# Fitting an antibody to an arginine-rich face of a UPF0225 protein

Arginine is the signature residue of this site, and it offers a binder both a positive tip and a long stem to lie against. The target is UPF0225 protein EBB59_09600 from Gammaproteobacteria, and the site consists mostly of strands and loops.

Target sequence: MKAETCPCDRARAYADCCGRLHAGAPAADAEALMRSRYSAYVLGAEDYLRASWHPSTRPQGPLLEALTRLKWLRLKVLAHRRCDDDHAEVEFVARYLDNGRHRQLRENSRFRREAGRWYYVDGDIG

The binder is an antibody Fv, starting from: VH: QVQLVQSGAEVKKPGSSVKVSCKASGGTFSDSEIHWVRQAPGQGLEWMGGIAPRYGTTDYNQRFKGRVTITADESTSTAYMELSSLRSEDTAVYYCARIIHDFWEFTMSTYWGQGTLVTVSS VL: DIVMTQTPLSLSVTPGQPASISCRSSQSLPTDNYSPERHWYLQKPGQSPQLLIYFARDRASGVPDRFSGSGSGTDFTLKISRVEAEDVGVYYCMQDFGDTATFGQGTKLEIK

Predicted starting complex, target first:
């Protein structure tokens, strides 16, 4: 489903939010990148997920195969920490349904900026 | 107000089955999860399984090896738990619990029925 | 099988003193793409259980702020900053591991 509202923030239109990043604009900071990656999971935009993943940690093979049955419901960003100009962490919780059961993903994600663009590196789940 | 009312106490013989009902009022029944938890005399809580009524999906504690069946009837806002092949060890108070999530505020509320005593004796 | 181990199993506390109950799961990470849900319940004498803390740290409606929860990974803890007489009962941790859920064995809290 492609809603006019952005998956990452119901108060914003997709085209003016994550849609810009999905169309090629660089993320202004790690939080913007994290939100755009969440929206990419919701929308099934696998090429974007792969392109925004730092090459040193990028998984091989399909990124979304195990996730196609999930229904993502809401994202909440808990914290955004700038470690320095090129390193940041973003902590979030995302709620979803898996076979009708409520579940959540809570992660402290690490990001790195290279050549003016932010990339997802890895994170601690929990 | 959210309330859960369970069916009354039952006395059963070994080998038979029992079906306990849990009628929910308040809120939208299909938007919640209903779980069943039992407590043997002097013992702790044991999760038996749960259902998401909107989707009809169920999960069960494997310790019961298929003896438990959980269902829901949306038209009456009632969940049911049936335990078959009863043994004396199944003597317990059986609770239903309703979990309601607020996805926008990230809050959770849980409501419990009054409990149903099931006694299995020969 | 996933085991939830509570410590201690019994507490006797003077009113006004703090109390702490720990819970450890035998499994540190659940399956892909979710965090396990961690909750604390109180069962007062003669009553149905009631939710105290959900998602490890959030207080349920009506729960006093002297109750707090913390923890990550396999370990989580319930703390009561000042125990009151109304706090007597059995405390249970619980963890949802995806398609199954498990309670700890319980911790009986008494006033001495």
């Amino acid at each position: 489903m492609k809603a006019e509202t952005c998956p990452c923030d119901r108060a914003r239109a997709y085209a003016d939010c994550c849609g810009r990043l999905h169309a090629g604009a660089p993320a202004a900071d790690a939080e913007a990148l994290m939100r755009s990656r969440y929206s990419a999971y919701v929308l099934g935009a696998e090429d974007y997920l792969r392109a925004s993943w730092h090459p040193s940690t990028r998984p091989q093979g399909p990124l979304l195969e195990a996730l196609t049955r999930l229904k993502w419901l809401r994202l909440k960003v808990l914290a955004h920490r700038r470690c320095d100009d090129d390193h940041a962490e973003v902590e979030f919780v995302a709620r979803y349904l898996d076979n009708g059961r409520h579940r959540q993903l809570r992660e402290n994600s690490r990001f790195r900026r290279e050549a003016g663009r932010w990339y997802y590196v890895d994170g601690d789940i929990g | 107000q959210v309330q859960l009312v369970q069916s009354g106490a039952e006395v059963k013989k070994p080998g038979s089955s029992v079906k306990v009902s849990c009628k929910a009022s308040g809120g939208t029944f299909s938007d919640s999860e209903i779980h069943w938890v039992r407590q043997a005399p002097g013992q702790g809580l044991e999760w038996m399984g749960g259902i998401a009524p909107r989707y009809g999906t169920t999960d069960y504690n494997q310790r019961f090896k298929g003896r438990v069946t959980i269902t829901a009837d949306e038209s009456t806002s009632t969940a049911y738990m049936e335990l078959s092949s009863l043994r004396s060890e199944d003597t317990a108070v059986y609770y239903c619990a309703r979990i309601i999530h607020d996805f926008w505020e990230f809050t959770m509320s849980t409501y419990w029925g009054q409990g149903t005593l099931v006694t299995v004796s020969s | 099988d996933i085991v939830m181990t509570q410590t201690p199993l019994s507490l006797s506390v003077t009113p006004g003193q703090p109390a702490s109950i720990s819970c450890r799961s035998s499994q540190s990470l659940p399956t892909d793409n979710y965090s396990p849900e961690r909750h604390w319940y109180l069962q007062k004498p003669g009553q149905s259980p009631q939710l105290l803390i959900y998602f490890a740290r959030d207080r349920a409606s009506g729960v006093p702020d002297r109750f707090s929860g913390s923890g990550s990974g396999t370990d989580f803890t319930l703390k009561i900053s000042r125990v009151e007489a109304e706090d007597v009962g059995v405390y249970y941790c619980m963890q949802d591991f995806g398609d199954t859920a498990t309670f700890g064995q319980g911790t009986k809290l008494e006033i001495k």

Binder residues are marked heavy or light, and numbering runs sequentially along each chain rather than by an antibody scheme. Every structure and effect on binding here is computed, so treat each as a plausible estimate that no experiment has tested. Each variant is compared with the baseline, the best design up to that point.

## Variant 1

Q: What does heavy Trp104Glu do in CDR-H3?

A: The predicted effect is positive. Tryptophan lies against target Arg10 and Arg74, with a hydrogen bond from its backbone to Arg74. Glutamate trades these contacts for salt bridges to the same arginines, which suggests that this patch prefers an opposite charge to a large ring. The mutation joins the baseline.

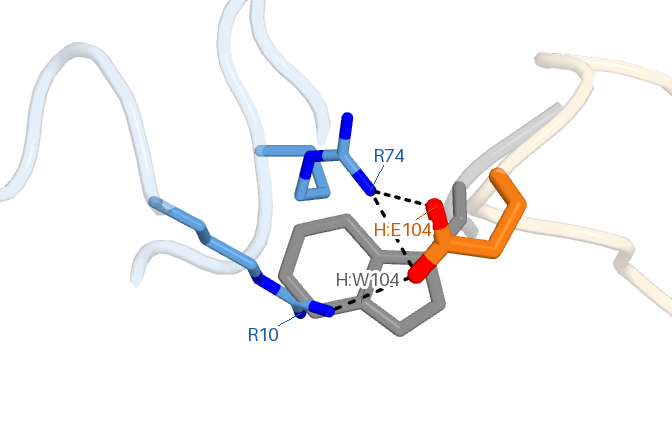
Heavy Trp104Glu beside target Arg10 and Arg74, with the old side chain gray, the new one orange and target residues blue. Dashes in these pictures mark polar contacts in a single prediction; the text goes by what most predictions agree on, which may be fewer bonds.

## Variant 2

Q: How does glutamate fare two positions along, in heavy Phe106Glu?

A: The modelled interaction gets weaker. Phenylalanine nestles among target Arg74, Leu75, Lys76, Val93 and Arg95, and its backbone hydrogen-bonds to Arg95. The glutamate variant cannot be placed reliably. Despite the nearby charges, this spot probably offers a greasy surface of stems and aliphatic side chains.

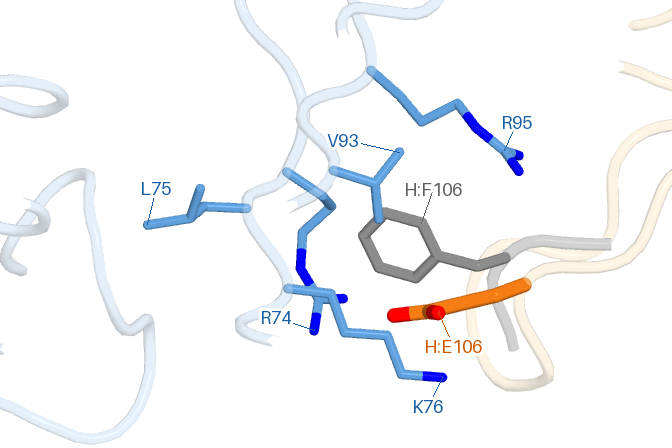
Heavy Phe106Glu, overlaid on the baseline pose, with target Arg74, Leu75, Lys76, Val93 and Arg95.

## Variant 3

Q: What comes of a smaller ring in CDR-H2, heavy Tyr55His?

A: The predicted effect is neutral. Tyrosine rests on target Leu97 and Gly100, while histidine keeps only Gly100. The Leu97 contact seems to contribute little, and the baseline stays.

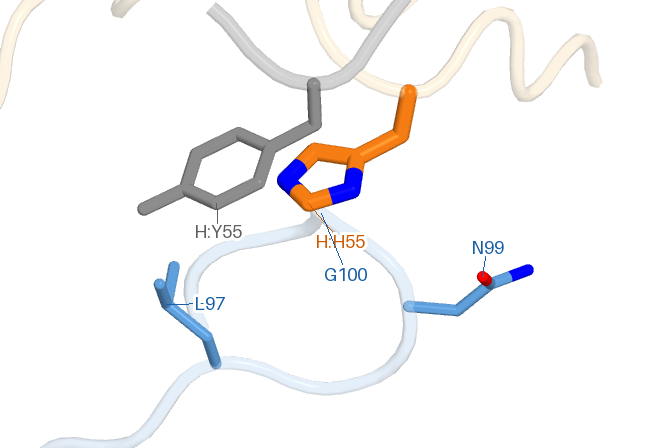
Heavy Tyr55His near target Leu97, Asn99 and Gly100.

## Variant 4

Q: Suppose an uncharged amide goes into CDR-H3, as heavy Phe106Gln?

A: The result is a large predicted loss. No trustworthy pose emerges once the ring is taken from its seat by target Val93 and Arg95. Since glutamine and glutamate both lose ground, the missing ring is a likelier cause than charge.

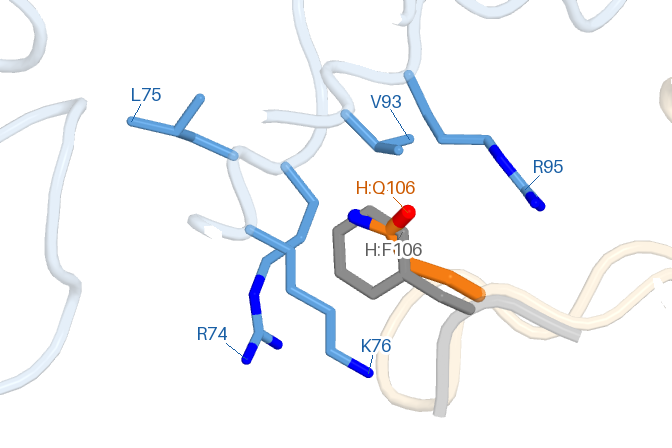
Heavy Phe106Gln with target Arg74, Leu75, Lys76, Val93 and Arg95.

## Variant 5

Q: What about heavy Phe106Tyr + light Asn33Leu?

A: The modelled interaction gets much weaker. In the baseline, heavy Phe106 occupies its usual seat and light Asn33, in CDR-L1, touches target Leu67. Neither replacement can be located with confidence. Tyrosine's hydroxyl may not fit, but this pair alone cannot assign the blame.

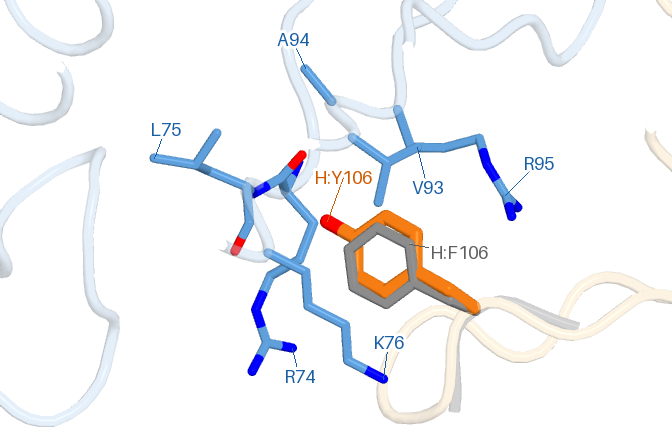
Heavy Phe106Tyr among target Arg74 to Lys76 and Val93 to Arg95.

## Variant 6

Q: How do two more hydrophobic side chains, heavy His101Phe + light Tyr34Ile, affect things?

A: Predicted binding is about unchanged. Heavy Phe101 meets target His102 just as histidine does. Light Tyr34 hydrogen-bonds to target Arg69 and Asp98 and leans on Arg103, whereas isoleucine only grazes Tyr96 and Arg103.

Elsewhere, heavy Phe103 gains a backbone hydrogen bond to target Arg74, while heavy Tyr55 leaves target Leu97 and light Ser35 loses its bond to the target Arg106 backbone. The contacts do not explain why these losses cost so little. Neither mutation is kept.

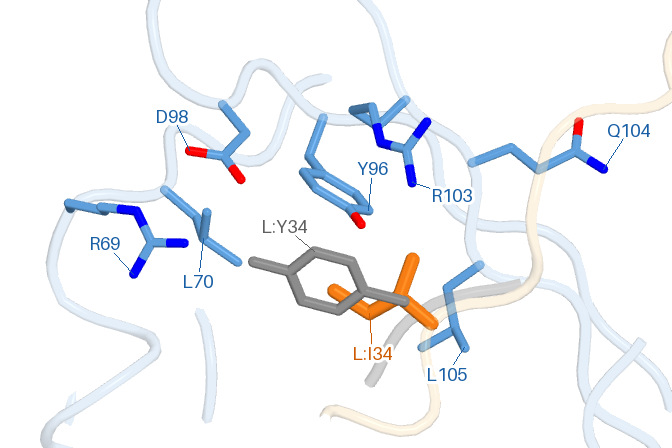
Light Tyr34Ile with target Arg69, Tyr96, Asp98 and Arg103.

## Variant 7

Q: What happens in CDR-L3 with light Gly98Trp?

A: The predicted effect is negative. The glycine backbone hydrogen-bonds to target Arg101 and Arg103, but tryptophan merely brushes these and Asp98. Light Tyr34 also loses contact with target Arg103, and light Ser35 its bond to the target Arg106 backbone. The bulky ring probably keeps the loop from settling close.

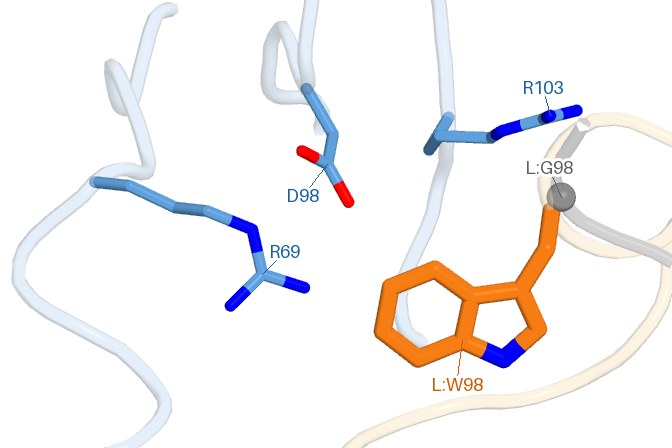
Light Gly98Trp near target Arg69, Asp98 and Arg103.

## Variant 8

Q: Where does light Asn33Arg leave the design?

A: There is neither a predicted gain nor a loss. Arginine touches target Leu67 as asparagine does, and its charge finds no evident partner. The baseline stands.

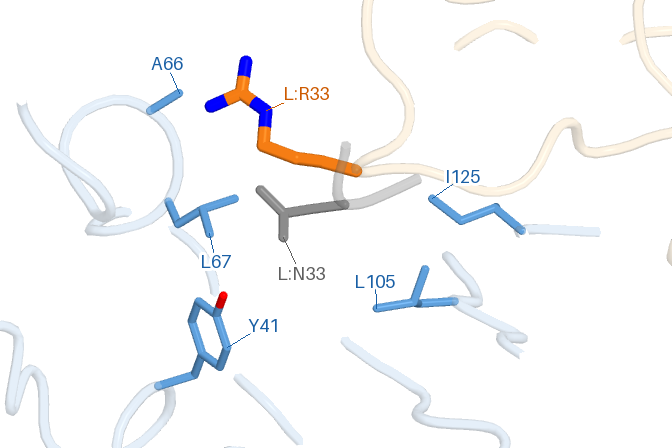
Light Asn33Arg with target Tyr41, Leu67 and Leu105.

## Variant 9

Q: What if an amide replaces the CDR-H2 ring, in heavy Tyr55Asn?

A: The modelled interaction holds about level. Packing against target Leu97 and Gly100 dwindles to a glancing touch on Asn99 and Gly100, and heavy Phe103 comes off target Arg95. Tyrosine stays, though this position appears tolerant.

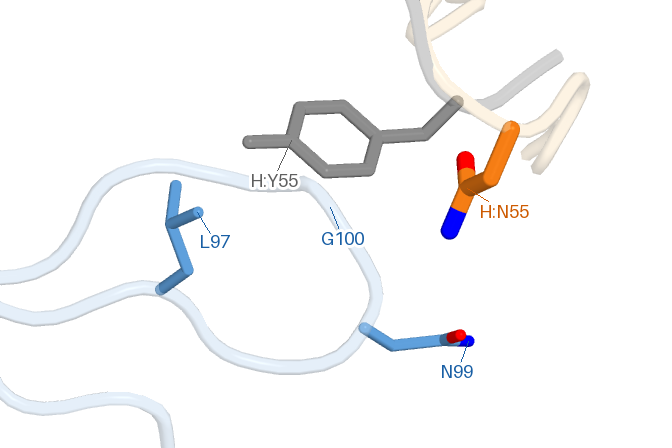
Heavy Tyr55Asn beside target Leu97, Asn99 and Gly100.

## Variant 10

Q: What follows from removing a CDR-L1 charge with light Glu37Gln?

A: It brings a predicted gain. Glutamate lies along target Arg103 and forms a salt bridge with it. Glutamine keeps the packing and exchanges the bridge for a hydrogen bond to the target Gln104 backbone, plausibly because an amide can donate a hydrogen where a carboxylate cannot.

Heavy Phe103 also gains a backbone bond to target Arg74, while heavy Glu33 loses its salt bridge to target Arg101. Light Gln37 is carried forward.

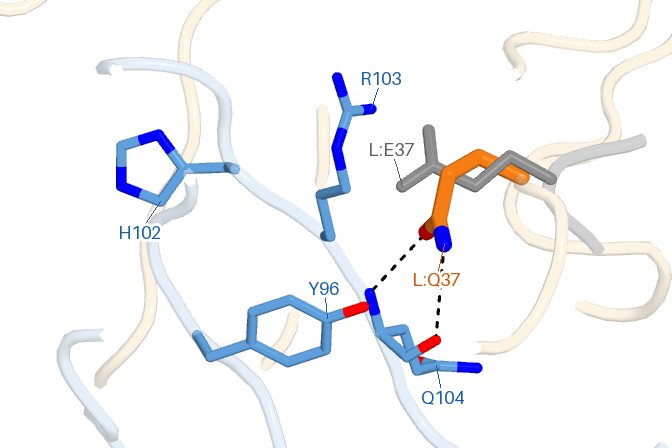
Light Glu37Gln with target Tyr96, His102, Arg103 and Gln104.

## Variant 11

Q: How does CDR-L2 respond to light Phe55Leu + Arg57Pro?

A: The predicted effect is strongly negative. Phenylalanine spans target Arg95 and Gln104, but leucine reaches only Gln104. Light Arg57 lies against target Arg106, whereas proline makes no lasting contact. Light Gln37 also loses its hydrogen bond, and several heavy-chain contacts rearrange. Reduced packing is a likely cause, though the two mutations' shares are unknown.

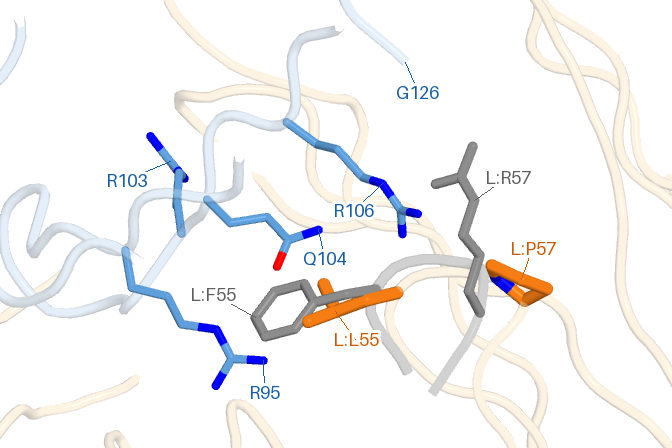
Light Phe55Leu + Arg57Pro near target Arg95, Gln104 and Arg106.

## Variant 12

Q: Light Arg57 sits close to the like charge of target Arg106, so what does light Arg57Ser do?

A: The modelled interaction gets weaker. Serine has no stable hold on the target, and heavy Phe103 loses its backbone bond to target Arg74. Packing between the arginines apparently outweighs their repulsion.

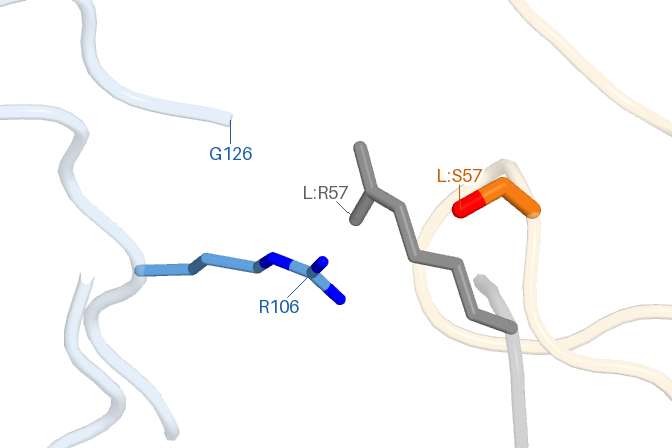
Light Arg57Ser with target Arg106 and Gly126.

## Variant 13

Q: What is the effect of heavy Phe106Pro?

A: A large predicted loss follows. Of phenylalanine's target partners only Val93 remains, and the backbone bond to Arg95 disappears. The pose shifts: heavy Tyr55 moves from target Gly100 to Lys71 and Leu73, and heavy Glu104 loses its bridge to target Arg10. Proline lacks both the aromatic surface and a backbone NH, and either may matter.

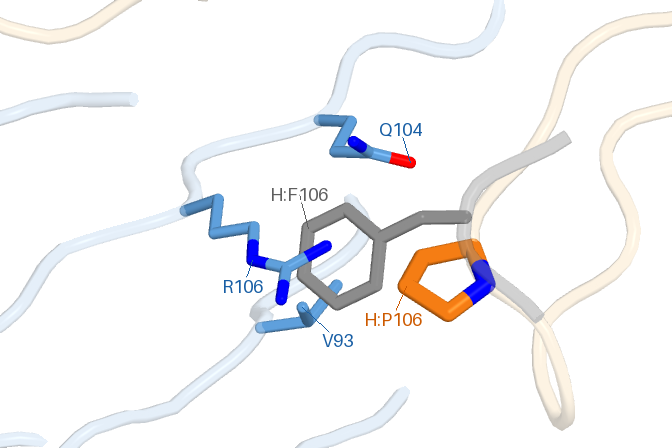
Heavy Phe106Pro, with the baseline overlaid on the variant's pose, beside target Val93, Gln104 and Arg106.

## Variant 14

Q: What do light Asn33Leu + Gly98Lys do together?

A: The modelled interaction gets stronger, and both are kept. In this baseline asparagine only skims target Ile125, whereas leucine settles into a hydrophobic cluster of target Tyr41, Leu67, Trp72 and Leu105. Lysine retains glycine's backbone hydrogen bond to target Arg103 and adds one to Arg101. Light Tyr34 gains contacts with target Ala66 and Leu67, and heavy Asp59 bonds to target Asn99.

Burying leucine is an attractive explanation, but neither mutation is tested alone. Its presence here also suggests that heavy Tyr106 is the trouble in variant 5.

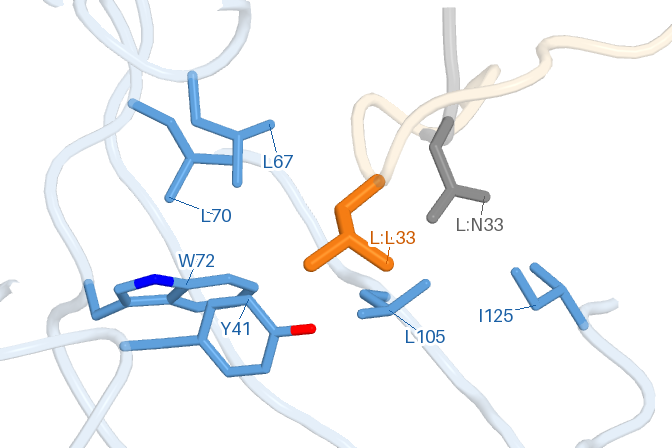
Light Asn33Leu among target Tyr41, Leu67, Trp72 and Leu105.

## What this target wants

Variant 14 is the best design, with a large predicted gain over the start. It carries heavy Trp104Glu and light Asn33Leu + Glu37Gln + Gly98Lys.

Final sequence: VH: QVQLVQSGAEVKKPGSSVKVSCKASGGTFSDSEIHWVRQAPGQGLEWMGGIAPRYGTTDYNQRFKGRVTITADESTSTAYMELSSLRSEDTAVYYCARIIHDFEEFTMSTYWGQGTLVTVSS VL: DIVMTQTPLSLSVTPGQPASISCRSSQSLPTDLYSPQRHWYLQKPGQSPQLLIYFARDRASGVPDRFSGSGSGTDFTLKISRVEAEDVGVYYCMQDFKDTATFGQGTKLEIK

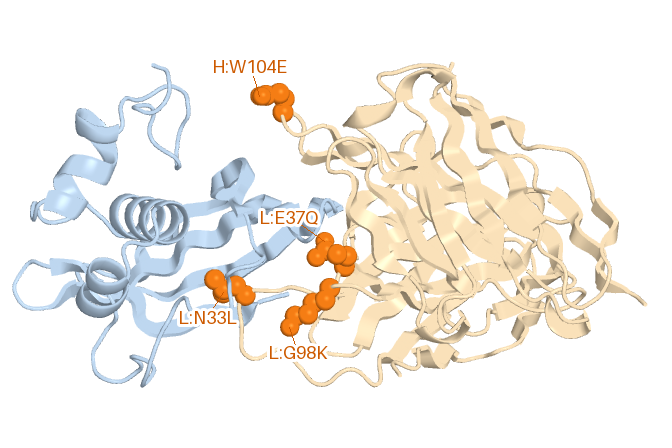
The whole final complex, with the target pale blue, the binder pale orange and side chains that differ from the start as orange spheres.

In the heavy chain, the predictions favor phenylalanine at 106, seated by target Val93 and Arg95, and an acid at 104, facing target Arg10 and Arg74. Heavy 55 is more forgiving, accepting histidine or asparagine.

In the light chain, they favor an amide at 37 that reaches the target backbone, and arginine over serine at 57. On the evidence of paired mutations, they also favor keeping phenylalanine at light 55 and combining hydrophobic leucine at light 33 with lysine at light 98.

They argue against replacing heavy Phe106, putting a bulky ring at light 98 or stripping away the CDR-L2 packing. Charge alone is a poor guide on this surface, so check whether each position faces an arginine's tip, its stem or the neighboring backbone.